A glutamate on one strand of the target, a bacterial HypC/HybG/HupF family hydrogenase formation chaperone, meets a serine, a histidine and an arginine of the starting antibody Fv. Every structure and binding outcome here is computed, and none has been measured.

Target: MCLGIPGKVLEIREQDALPMGKVEFGGIAKEVCLAYVPEAQVGDYVLVHVGFAISRIDEEEAREIFSYIEQIGQLGELEDAEPPLPEADAASLEAAP

Starting Fv: VH: QVQLVQSGAEVKKPGASVKVSCKASGYNFTSSSTHWVRQAPGQGLEYMGWINNEDGNTNYAQKFQGRVTMTRDTSISTVYMEVRRLRSDDTAVYYCATRQGKDFVWGQGTLVTVSS VL: DIVMTQSPSSLSASVGDRVTITCRASQNIDILLHWYQHEPGKAPKLLIYAASNLLGGVTSRFSGSGSGTDFTLTISTLQPEDFATYYCLQMGNSIFTFGGGTKVDIK

Predicted complex (target, then binder):
Amino acid sequence: MCLGIPGKVLEIREQDALPMGKVEFGGIAKEVCLAYVPEAQVGDYVLVHVGFAISRIDEEEAREIFSYIEQIGQLGELEDAEPPLPEADAASLEAAP
Amino acid sequence: QVQLVQSGAEVKKPGASVKVSCKASGYNFTSSSTHWVRQAPGQGLEYMGWINNEDGNTNYAQKFQGRVTMTRDTSISTVYMEVRRLRSDDTAVYYCATRQGKDFVWGQGTLVTVSS
Amino acid sequence: DIVMTQSPSSLSASVGDRVTITCRASQNIDILLHWYQHEPGKAPKLLIYAASNLLGGVTSRFSGSGSGTDFTLTISTLQPEDFATYYCLQMGNSIFTFGGGTKVDIK
């Protein structure tokens, strides 16, 4: 089960031939590799897992998922409900090929 | 509206150099990279490398290491690609391209003919 | 550089045929492989991105599959406008690589 963390794409740039996004998660922005979701645009919401965007989602779905994650984090029950927010970098994509 | 316009065709002798320009418009030049691809007559597409328009960092395919240099001038949103020590098998149409989302936008191509 | 081995290099087919083109990468590129259609004198046209995603506006006769090192482009029912050269392009590392191309000719 691969539960991504929803975030909003704030900026997109190309770094080392990789499409990189600055993605906001509840007020904190991190660099995220967009290579797997190259259709993502600034303003879109994406699900992020281990420094990579894995899908594009709409705003309503993003709110629902984020609300769920906040509820679980507030209750402290599920370790897998707070997936790590990795520092985004181009090295993460190196493992893909 | 995104557009790449390349310099015109060139005829060169073996051993010379050629420098092709690629002028960009309609997008954020410094947040992008410019890629170069060529196609010799009757041959397939061949990737040459890229330049980061912001910081000027480059990476070249191994075949072109030592013979190709890419540079840019951010004040006029233009990238240059130079091939040195030209050989007859460098005859090709050279394309610049920029990633726009999931696809590339391509320049119109520049024919470089190398003949003795 | 990652070597992309594309096969066949050419094929002859009739309108209505199912056509299959393959690419094999020299190392794992996950799903970071894209398929282009190319006609001389025109820019390459993207058909499939990230192994299996059909670009909007591209006919659903085209489909892509595979991951890791082995990838396939399929044309389910070949049409007259599909006679062109097809290329895979890997974007799995910092230097991209085209496959050698597959020319699809009318029989």
């Amino acid at each position: 089960m691969c539960l991504g963390i929803p975030g909003k794409v704030l900026e997109i740039r190309e770094q080392d031939a990789l499409p990189m996004g600055k993605v906001e998660f509840g007020g904190i922005a991190k660099e995220v590799c967009l290579a797997y979701v190259p259709e993502a645009q600034v303003g879109d919401y994406v699900l992020v897992h281990v420094g990579f965007a894995i899908s594009r989602i709409d705003e309503e779905e993003a709110r629902e998922i984020f609300s769920y994650i906040e509820q679980i984090g507030q209750l402290g029950e599920l370790e897998d409900a707070e997936p790590p927010l990795p520092e985004a970098d181009a090295a993460s994509l190196e493992a893909a090929p | 509206q995104v557009q790449l316009v390349q310099s015109g065709a060139e005829v060169k002798k073996p051993g010379a150099s050629v420098k092709v320009s690629c002028k960009a418009s309609g997008y954020n030049f410094t947040s992008s990279s410019t890629h170069w691809v060529r196609q010799a007559p009757g041959q397939g597409l061949e990737y040459m490398g890229w330049i980061n328009n912001e910081d000027g960092n480059t990476n070249y395919a191994q075949k072109f290491q030592g013979r190709v240099t890419m540079t840019r001038d951010t004040s006029i949103s233009t990238v240059y690609m130079e091939v040195r020590r030209l050989r007859s098998d460098d005859t090709a149409v050279y394309y610049c391209a920029t990633r726009q989302g999931k696809d590339f936008v391509w320049g119109q191509g520049t024919l470089v003919t190398v003949s003795s | 550089d990652i070597v992309m081995t594309q096969s066949p290099s050419s094929l002859s087919a009739s309108v209505g045929d199912r056509v299959t083109i393959t690419c094999r990468a020299s190392q794992n590129i996950d799903i970071l492989l894209h398929w282009y259609q190319h006609e001389p004198g025109k820019a390459p046209k993207l058909l499939i991105y990230a192994a299996s995603n059909l670009l909007g506006g591209v006919t659903s006769r085209f489909s892509g599959s595979g991951s890791g090192t082995d990838f396939t482009l399929t044309i389910s029912t070949l049409q007259p406008e599909d006679f062109a050269t097809y290329y895979c392009l890997q974007m799995g590392n910092s230097i991209f690589t085209f496959g050698g191309g597959t020319k699809v000719d009318i029989k």

Binder residues are marked HC (heavy chain) or LC (light chain) and numbered sequentially along each chain. Unmarked residues, such as that glutamate, Glu14, belong to the target. Each step mutates the parent sequence, meaning the best design so far, and only a variant that outperforms it takes its place.

## Step 1: LC 28 and 29

Neither LC Asn28 nor LC Ile29, in CDR-L1, keeps steady contact with the target. What do LC Asn28→His and LC Ile29→Leu do?

Result: Predicted affinity rises, and both mutations enter the parent sequence. The new residues make no steady contact either, so the contacts leave the gain unexplained.

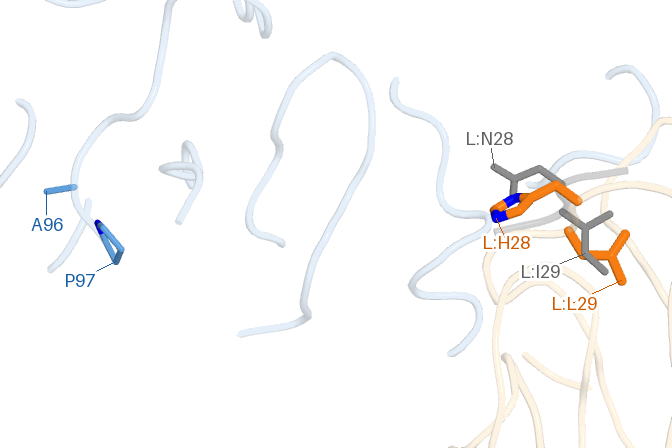
LC Asn28→His and LC Ile29→Leu, with old side chains gray, new ones orange, and target Ala96 and Pro97 blue. Only one of the repeated predictions is pictured each time, with dashes for its possible hydrogen bonds; a bond that most other predictions lack is treated as absent in the text.

## Step 2: HC 102, LC 31 and 32

HC Lys102 in CDR-H3 lies against Pro38 and Glu39, with a backbone hydrogen bond to Pro38. In CDR-L1, LC Ile31 touches Tyr36, and LC Leu32 touches Ala35 and Tyr36. How do HC Lys102→Phe, LC Ile31→Pro and LC Leu32→Phe fare?

Result: The variant underperforms badly in silico. No reliable complex emerges. The rings may crowd the interface, but no single mutation can be blamed.

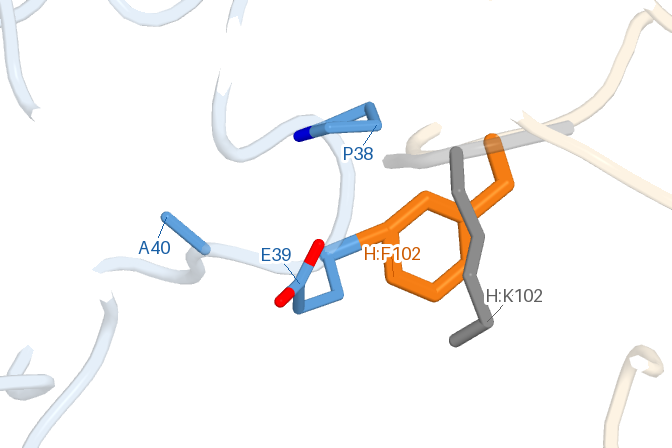
HC Lys102→Phe with target Pro38, Glu39 and Ala40.

## Step 3: HC 54

HC Glu54 in CDR-H2 forms a salt bridge with Arg13. What follows from HC Glu54→Ile?

Result: Predicted affinity falls steeply. The binder's placement becomes uncertain, probably because isoleucine offers the arginine no opposite charge.

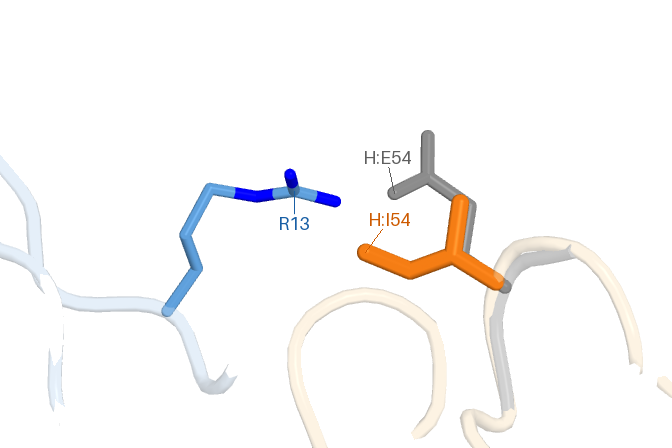
HC Glu54→Ile with target Arg13.

## Step 4: HC 31 and LC 49

HC Ser31 in CDR-H1 touches Arg13 and pairs backbone to backbone with Glu14. Framework residue LC Tyr49 rests on Pro38 and Glu39, hydrogen-bonding to the latter. What about HC Ser31→Gln with LC Tyr49→His?

Result: The pair is computed to be unfavorable. HC Gln31 adds a hydrogen bond to Glu11, but LC His49 retains only Pro38. The binder shifts, breaking the HC Lys102 bond to Pro38 and the LC Leu32 contact with Ala35. These losses plausibly outweigh the gain.

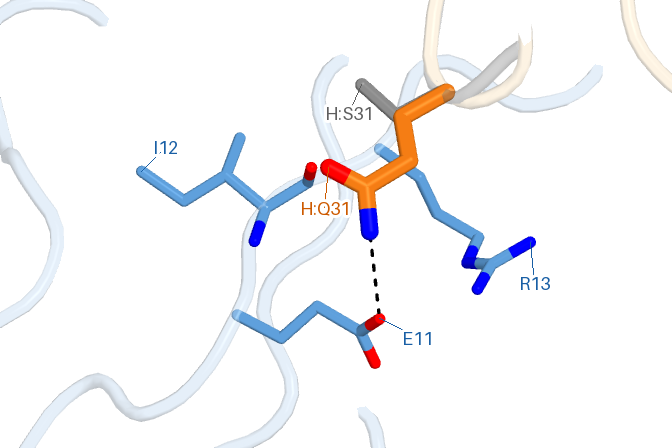
HC Ser31→Gln with target Glu11, Ile12 and Arg13.

## Step 5: HC 33 and LC 49

HC Ser33 in CDR-H1 sits against Glu14, while LC Tyr49 covers Pro38 and Glu39. Do HC Ser33→Gly and LC Tyr49→Leu help or hurt?

Result: Together they are predicted to be severely damaging. No dependable binding mode is found. Lost packing at either position could be responsible.

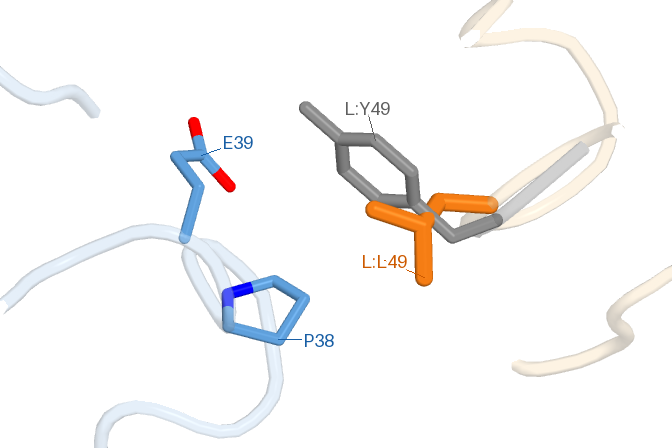
LC Tyr49→Leu with target Pro38 and Glu39.

## Step 6: HC 31 and LC 32

HC Ser31 meets Arg13 and Glu14, and LC Leu32 meets Ala35 and Tyr36. What comes of HC Ser31→His with LC Leu32→Pro?

Result: Predicted affinity is about level, so the parent sequence stays. HC His31 adds contact with Glu11 and a hydrogen bond to Arg13. LC Pro32 cedes Ala35 to LC Ile31, LC Asp30 loses Tyr36, and HC His35 gains Ala17. The gains and losses may cancel.

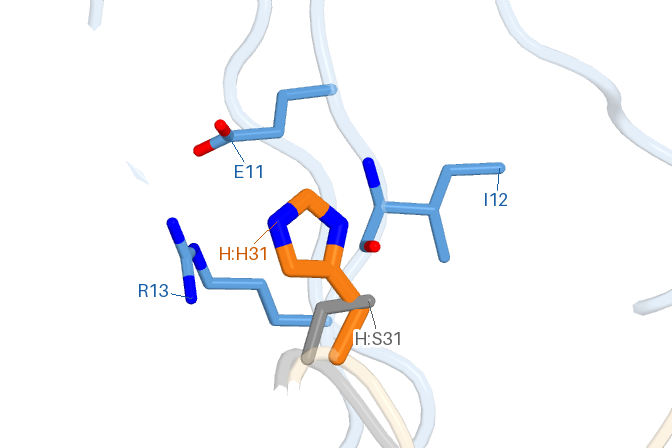
HC Ser31→His with target Glu11, Ile12 and Arg13.

## Step 7: HC 99

HC Arg99 in CDR-H3 forms a salt bridge with Glu14, hydrogen-bonds to the Ala17 backbone and touches Pro19. How does HC Arg99→Gln compare?

Result: Predicted affinity decreases sharply. The complex cannot be modelled with confidence, likely because the shorter, neutral glutamine cannot replace the salt bridge.

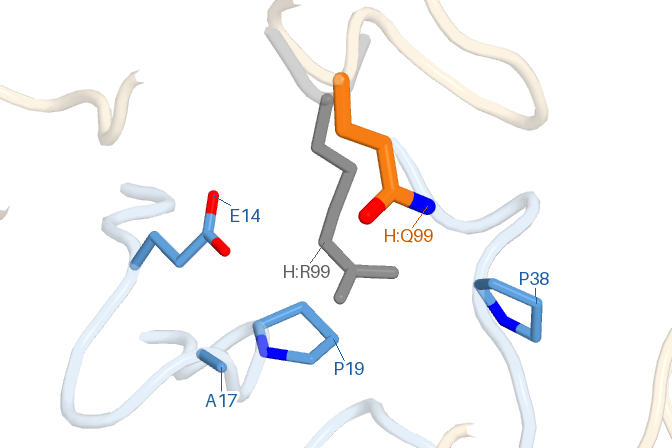
HC Arg99→Gln with target Glu14, Ala17, Pro19 and Pro38.

## Step 8: LC 49

LC Tyr49 lies over Pro38 and hydrogen-bonds to Glu39. What does LC Tyr49→Thr do?

Result: This mutation is computed to be highly unfavorable. The docking is uncertain. Threonine keeps a hydroxyl but presumably lacks the ring's reach and packing surface.

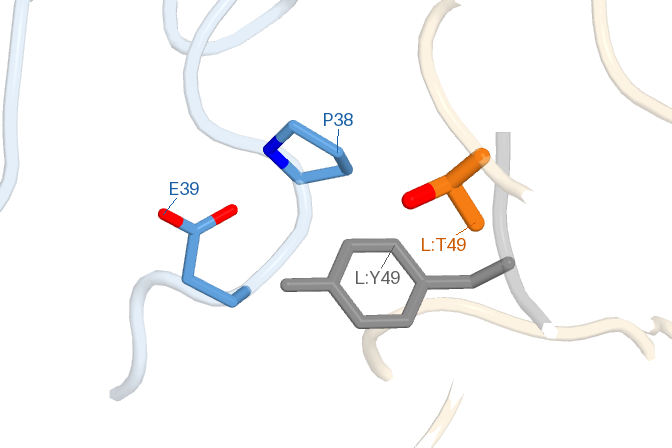
LC Tyr49→Thr with target Pro38 and Glu39.

## Step 9: LC 32

LC Leu32 nestles against Ala35 and Tyr36. What is the effect of LC Leu32→Ser?

Result: In silico, the variant underperforms by a wide margin. It has no trustworthy placement, which suggests that small, polar serine covers this nonpolar patch poorly.

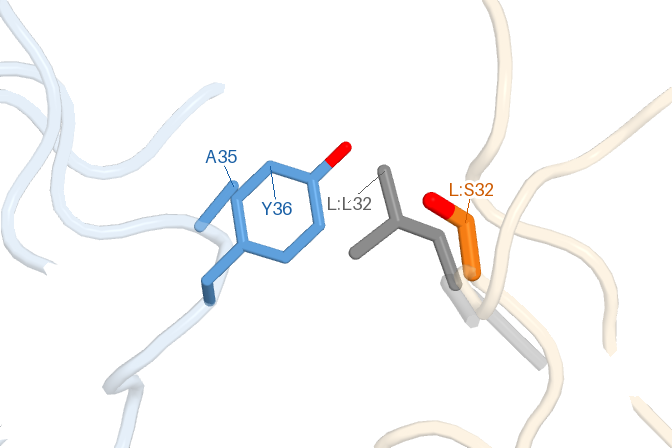
LC Leu32→Ser with target Ala35 and Tyr36.

## Step 10: HC 55

HC Asp55 in CDR-H2 grazes Gln15. What happens with HC Asp55→Ser?

Result: Predicted affinity falls a long way. HC Ser55 brushes Asp16, HC His35 gains Ala17, and new hydrogen bonds join the HC Thr30 backbone to Arg13 and HC Asn52 to Asp16. These contacts do not explain the drop.

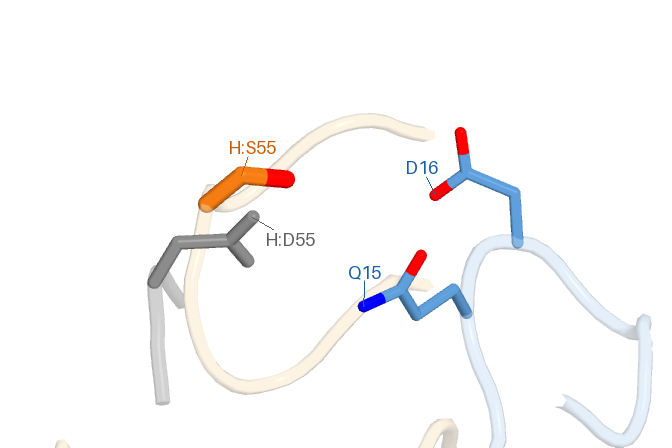
HC Asp55→Ser with target Gln15 and Asp16.

## Step 11: HC 54 and 101

HC Glu54 pairs with Arg13, and HC Gly101 in CDR-H3 just reaches Pro38. How do HC Glu54→Asp and HC Gly101→Glu perform?

Result: The combination is predicted to be very damaging. No convincing complex forms. Aspartate may fall short of Arg13, or glutamate may not fit in glycine's place.

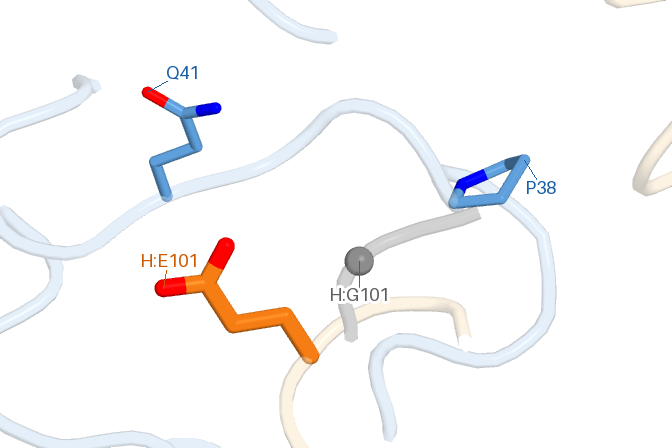
HC Gly101→Glu with target Pro38 and Gln41.

## Step 12: HC 31

HC Ser31 touches Arg13 and bonds to the Glu14 backbone. What does HC Ser31→His do alone?

Result: It outperforms the parent sequence in silico and is carried forward. Histidine keeps those contacts and reaches Glu11, probably the source of the gain, although LC Tyr49 loses its packing against Glu39. By comparison, LC Leu32→Pro appears to offset this benefit in step 6.

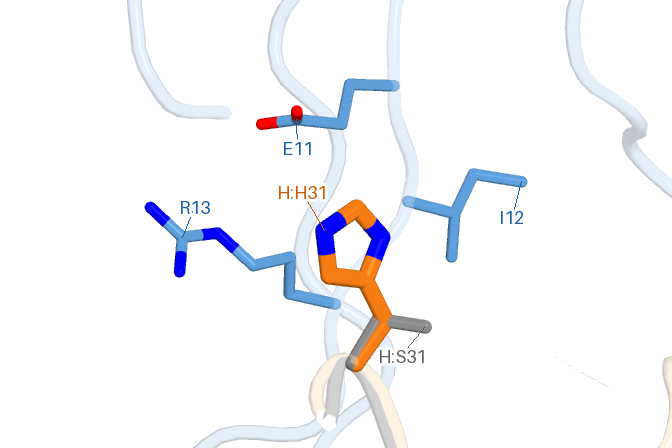
HC Ser31→His with target Glu11, Ile12 and Arg13.

## Step 13: HC 31 and 101

HC His31 contacts Glu11, Arg13 and Glu14, while HC Gly101 skims Pro38. Where do HC His31→Gln and HC Gly101→Leu lead?

Result: Predicted affinity decreases greatly. HC Gln31 loses Glu11, HC Leu101 meets Gln41, and HC Asn52 no longer bonds to the Glu14 backbone. Either the missing ring or the added bulk may be the cause.

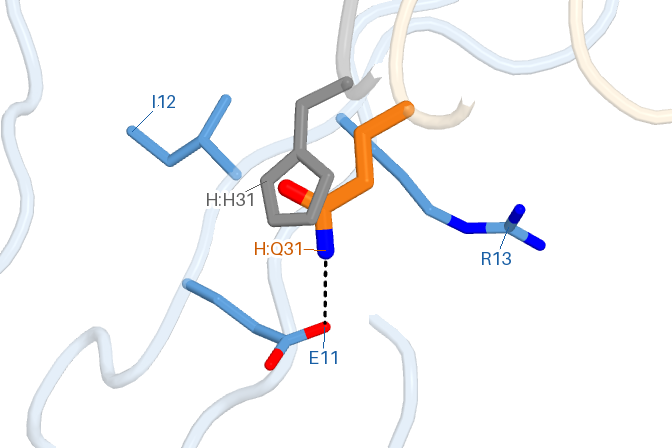
HC His31→Gln with target Glu11, Ile12 and Arg13.

## Step 14: HC 31 and LC 30

HC His31 lies against Glu11 and Arg13, and LC Asp30 in CDR-L1 touches and hydrogen-bonds to Tyr36. What of HC His31→Arg with LC Asp30→Ile?

Result: The pair is computed to be strongly unfavorable. The binding geometry is unresolved. Isoleucine's side chain cannot hydrogen-bond to Tyr36, and arginine may be repelled by Arg13.

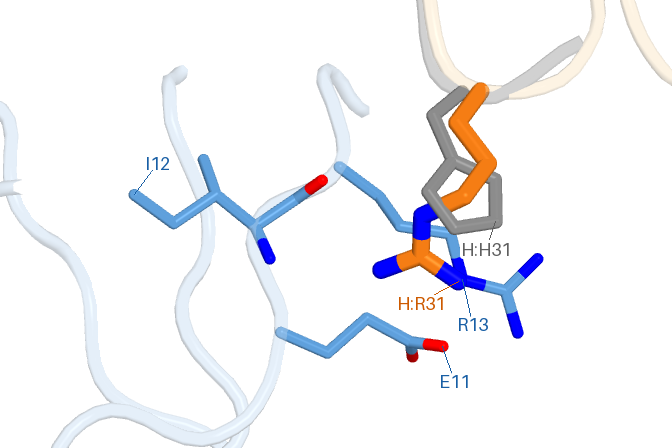
HC His31→Arg with target Glu11, Ile12 and Arg13.

## Step 15: HC 33 and 102, LC 53

HC Ser33 touches Glu14, HC Lys102 meets Pro38 and Glu39, and LC Asn53 in CDR-L2 has no steady partner. How do HC Ser33→Glu, HC Lys102→Pro and LC Asn53→Lys fare?

Result: Predicted affinity increases, and all three join the parent sequence. LC Lys53 forms a salt bridge with Glu39 and hydrogen-bonds to the Tyr36 backbone. HC Glu33 lies against Glu14 and Gln15 and bonds to the backbone of Asp16 and Ala17. HC Pro102 keeps the packing without the backbone bond. HC Arg99 and LC Tyr49 gain packing against Glu14 and Glu39, respectively.

The new bonds seem to outweigh placing a negative charge beside Glu14 and losing that residue's hydrogen bond with HC His35, though no mutation can be credited alone.

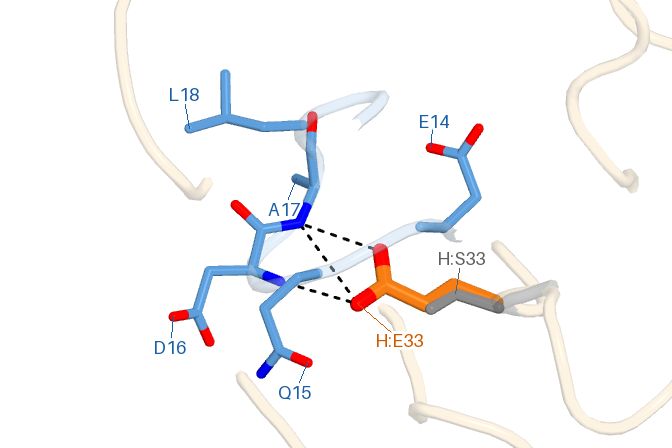
HC Ser33→Glu with target Glu14 through Leu18.

## Step 16: HC 99 and LC 94

HC Arg99 engages Glu14 and the Ala17 backbone, while LC Ser94 in CDR-L3 lightly brushes Asp16 and Ala17. What do HC Arg99→Ile and LC Ser94→Gln bring?

Result: The variant underperforms heavily in silico. No reliable arrangement is found. As in step 7, the lost salt bridge is a likely cause, though LC Gln94 may contribute.

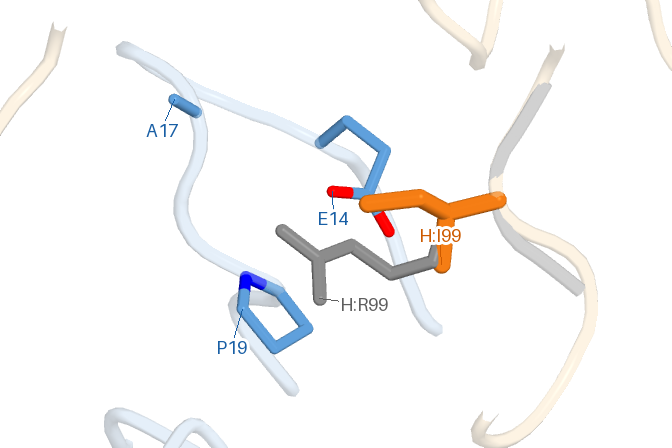
HC Arg99→Ile with target Glu14, Ala17 and Pro19.

## What the predictions favor

The best design comes from step 15, with predicted affinity far above the start and a confidently modelled interface. It carries LC Asn28→His, LC Ile29→Leu, LC Asn53→Lys, HC Ser31→His, HC Ser33→Glu and HC Lys102→Pro.

Final Fv: VH: QVQLVQSGAEVKKPGASVKVSCKASGYNFTHSETHWVRQAPGQGLEYMGWINNEDGNTNYAQKFQGRVTMTRDTSISTVYMEVRRLRSDDTAVYYCATRQGPDFVWGQGTLVTVSS VL: DIVMTQSPSSLSASVGDRVTITCRASQHLDILLHWYQHEPGKAPKLLIYAASKLLGGVTSRFSGSGSGTDFTLTISTLQPEDFATYYCLQMGNSIFTFGGGTKVDIK

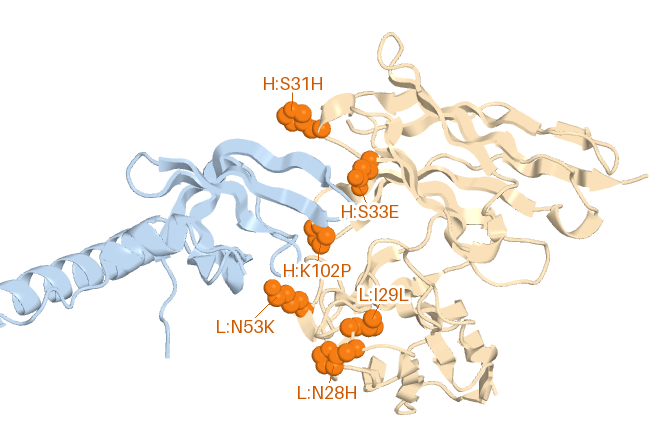
The final complex, with the target pale blue, the binder pale orange and side chains that differ from the start as orange spheres.

Along the target's charged strand, the predictions favor complementary partners: HC Arg99 for Glu14 and HC Glu54 for Arg13, with the HC His31 ring against Glu11 and Arg13. From Ala35 to Glu39, they favor nonpolar LC Leu32 and aromatic, hydrogen-bonding LC Tyr49. Backbone-binding HC Glu33, compact HC Pro102 and positive LC Lys53 are supported only as a group, as are LC His28 and LC Leu29.

The predictions argue against neutralizing HC 54 or HC 99, putting small polar residues at LC 32 or LC 49, and replacing HC Asp55 with serine. Larger residues at HC 101 also look risky, although they appear only alongside other mutations.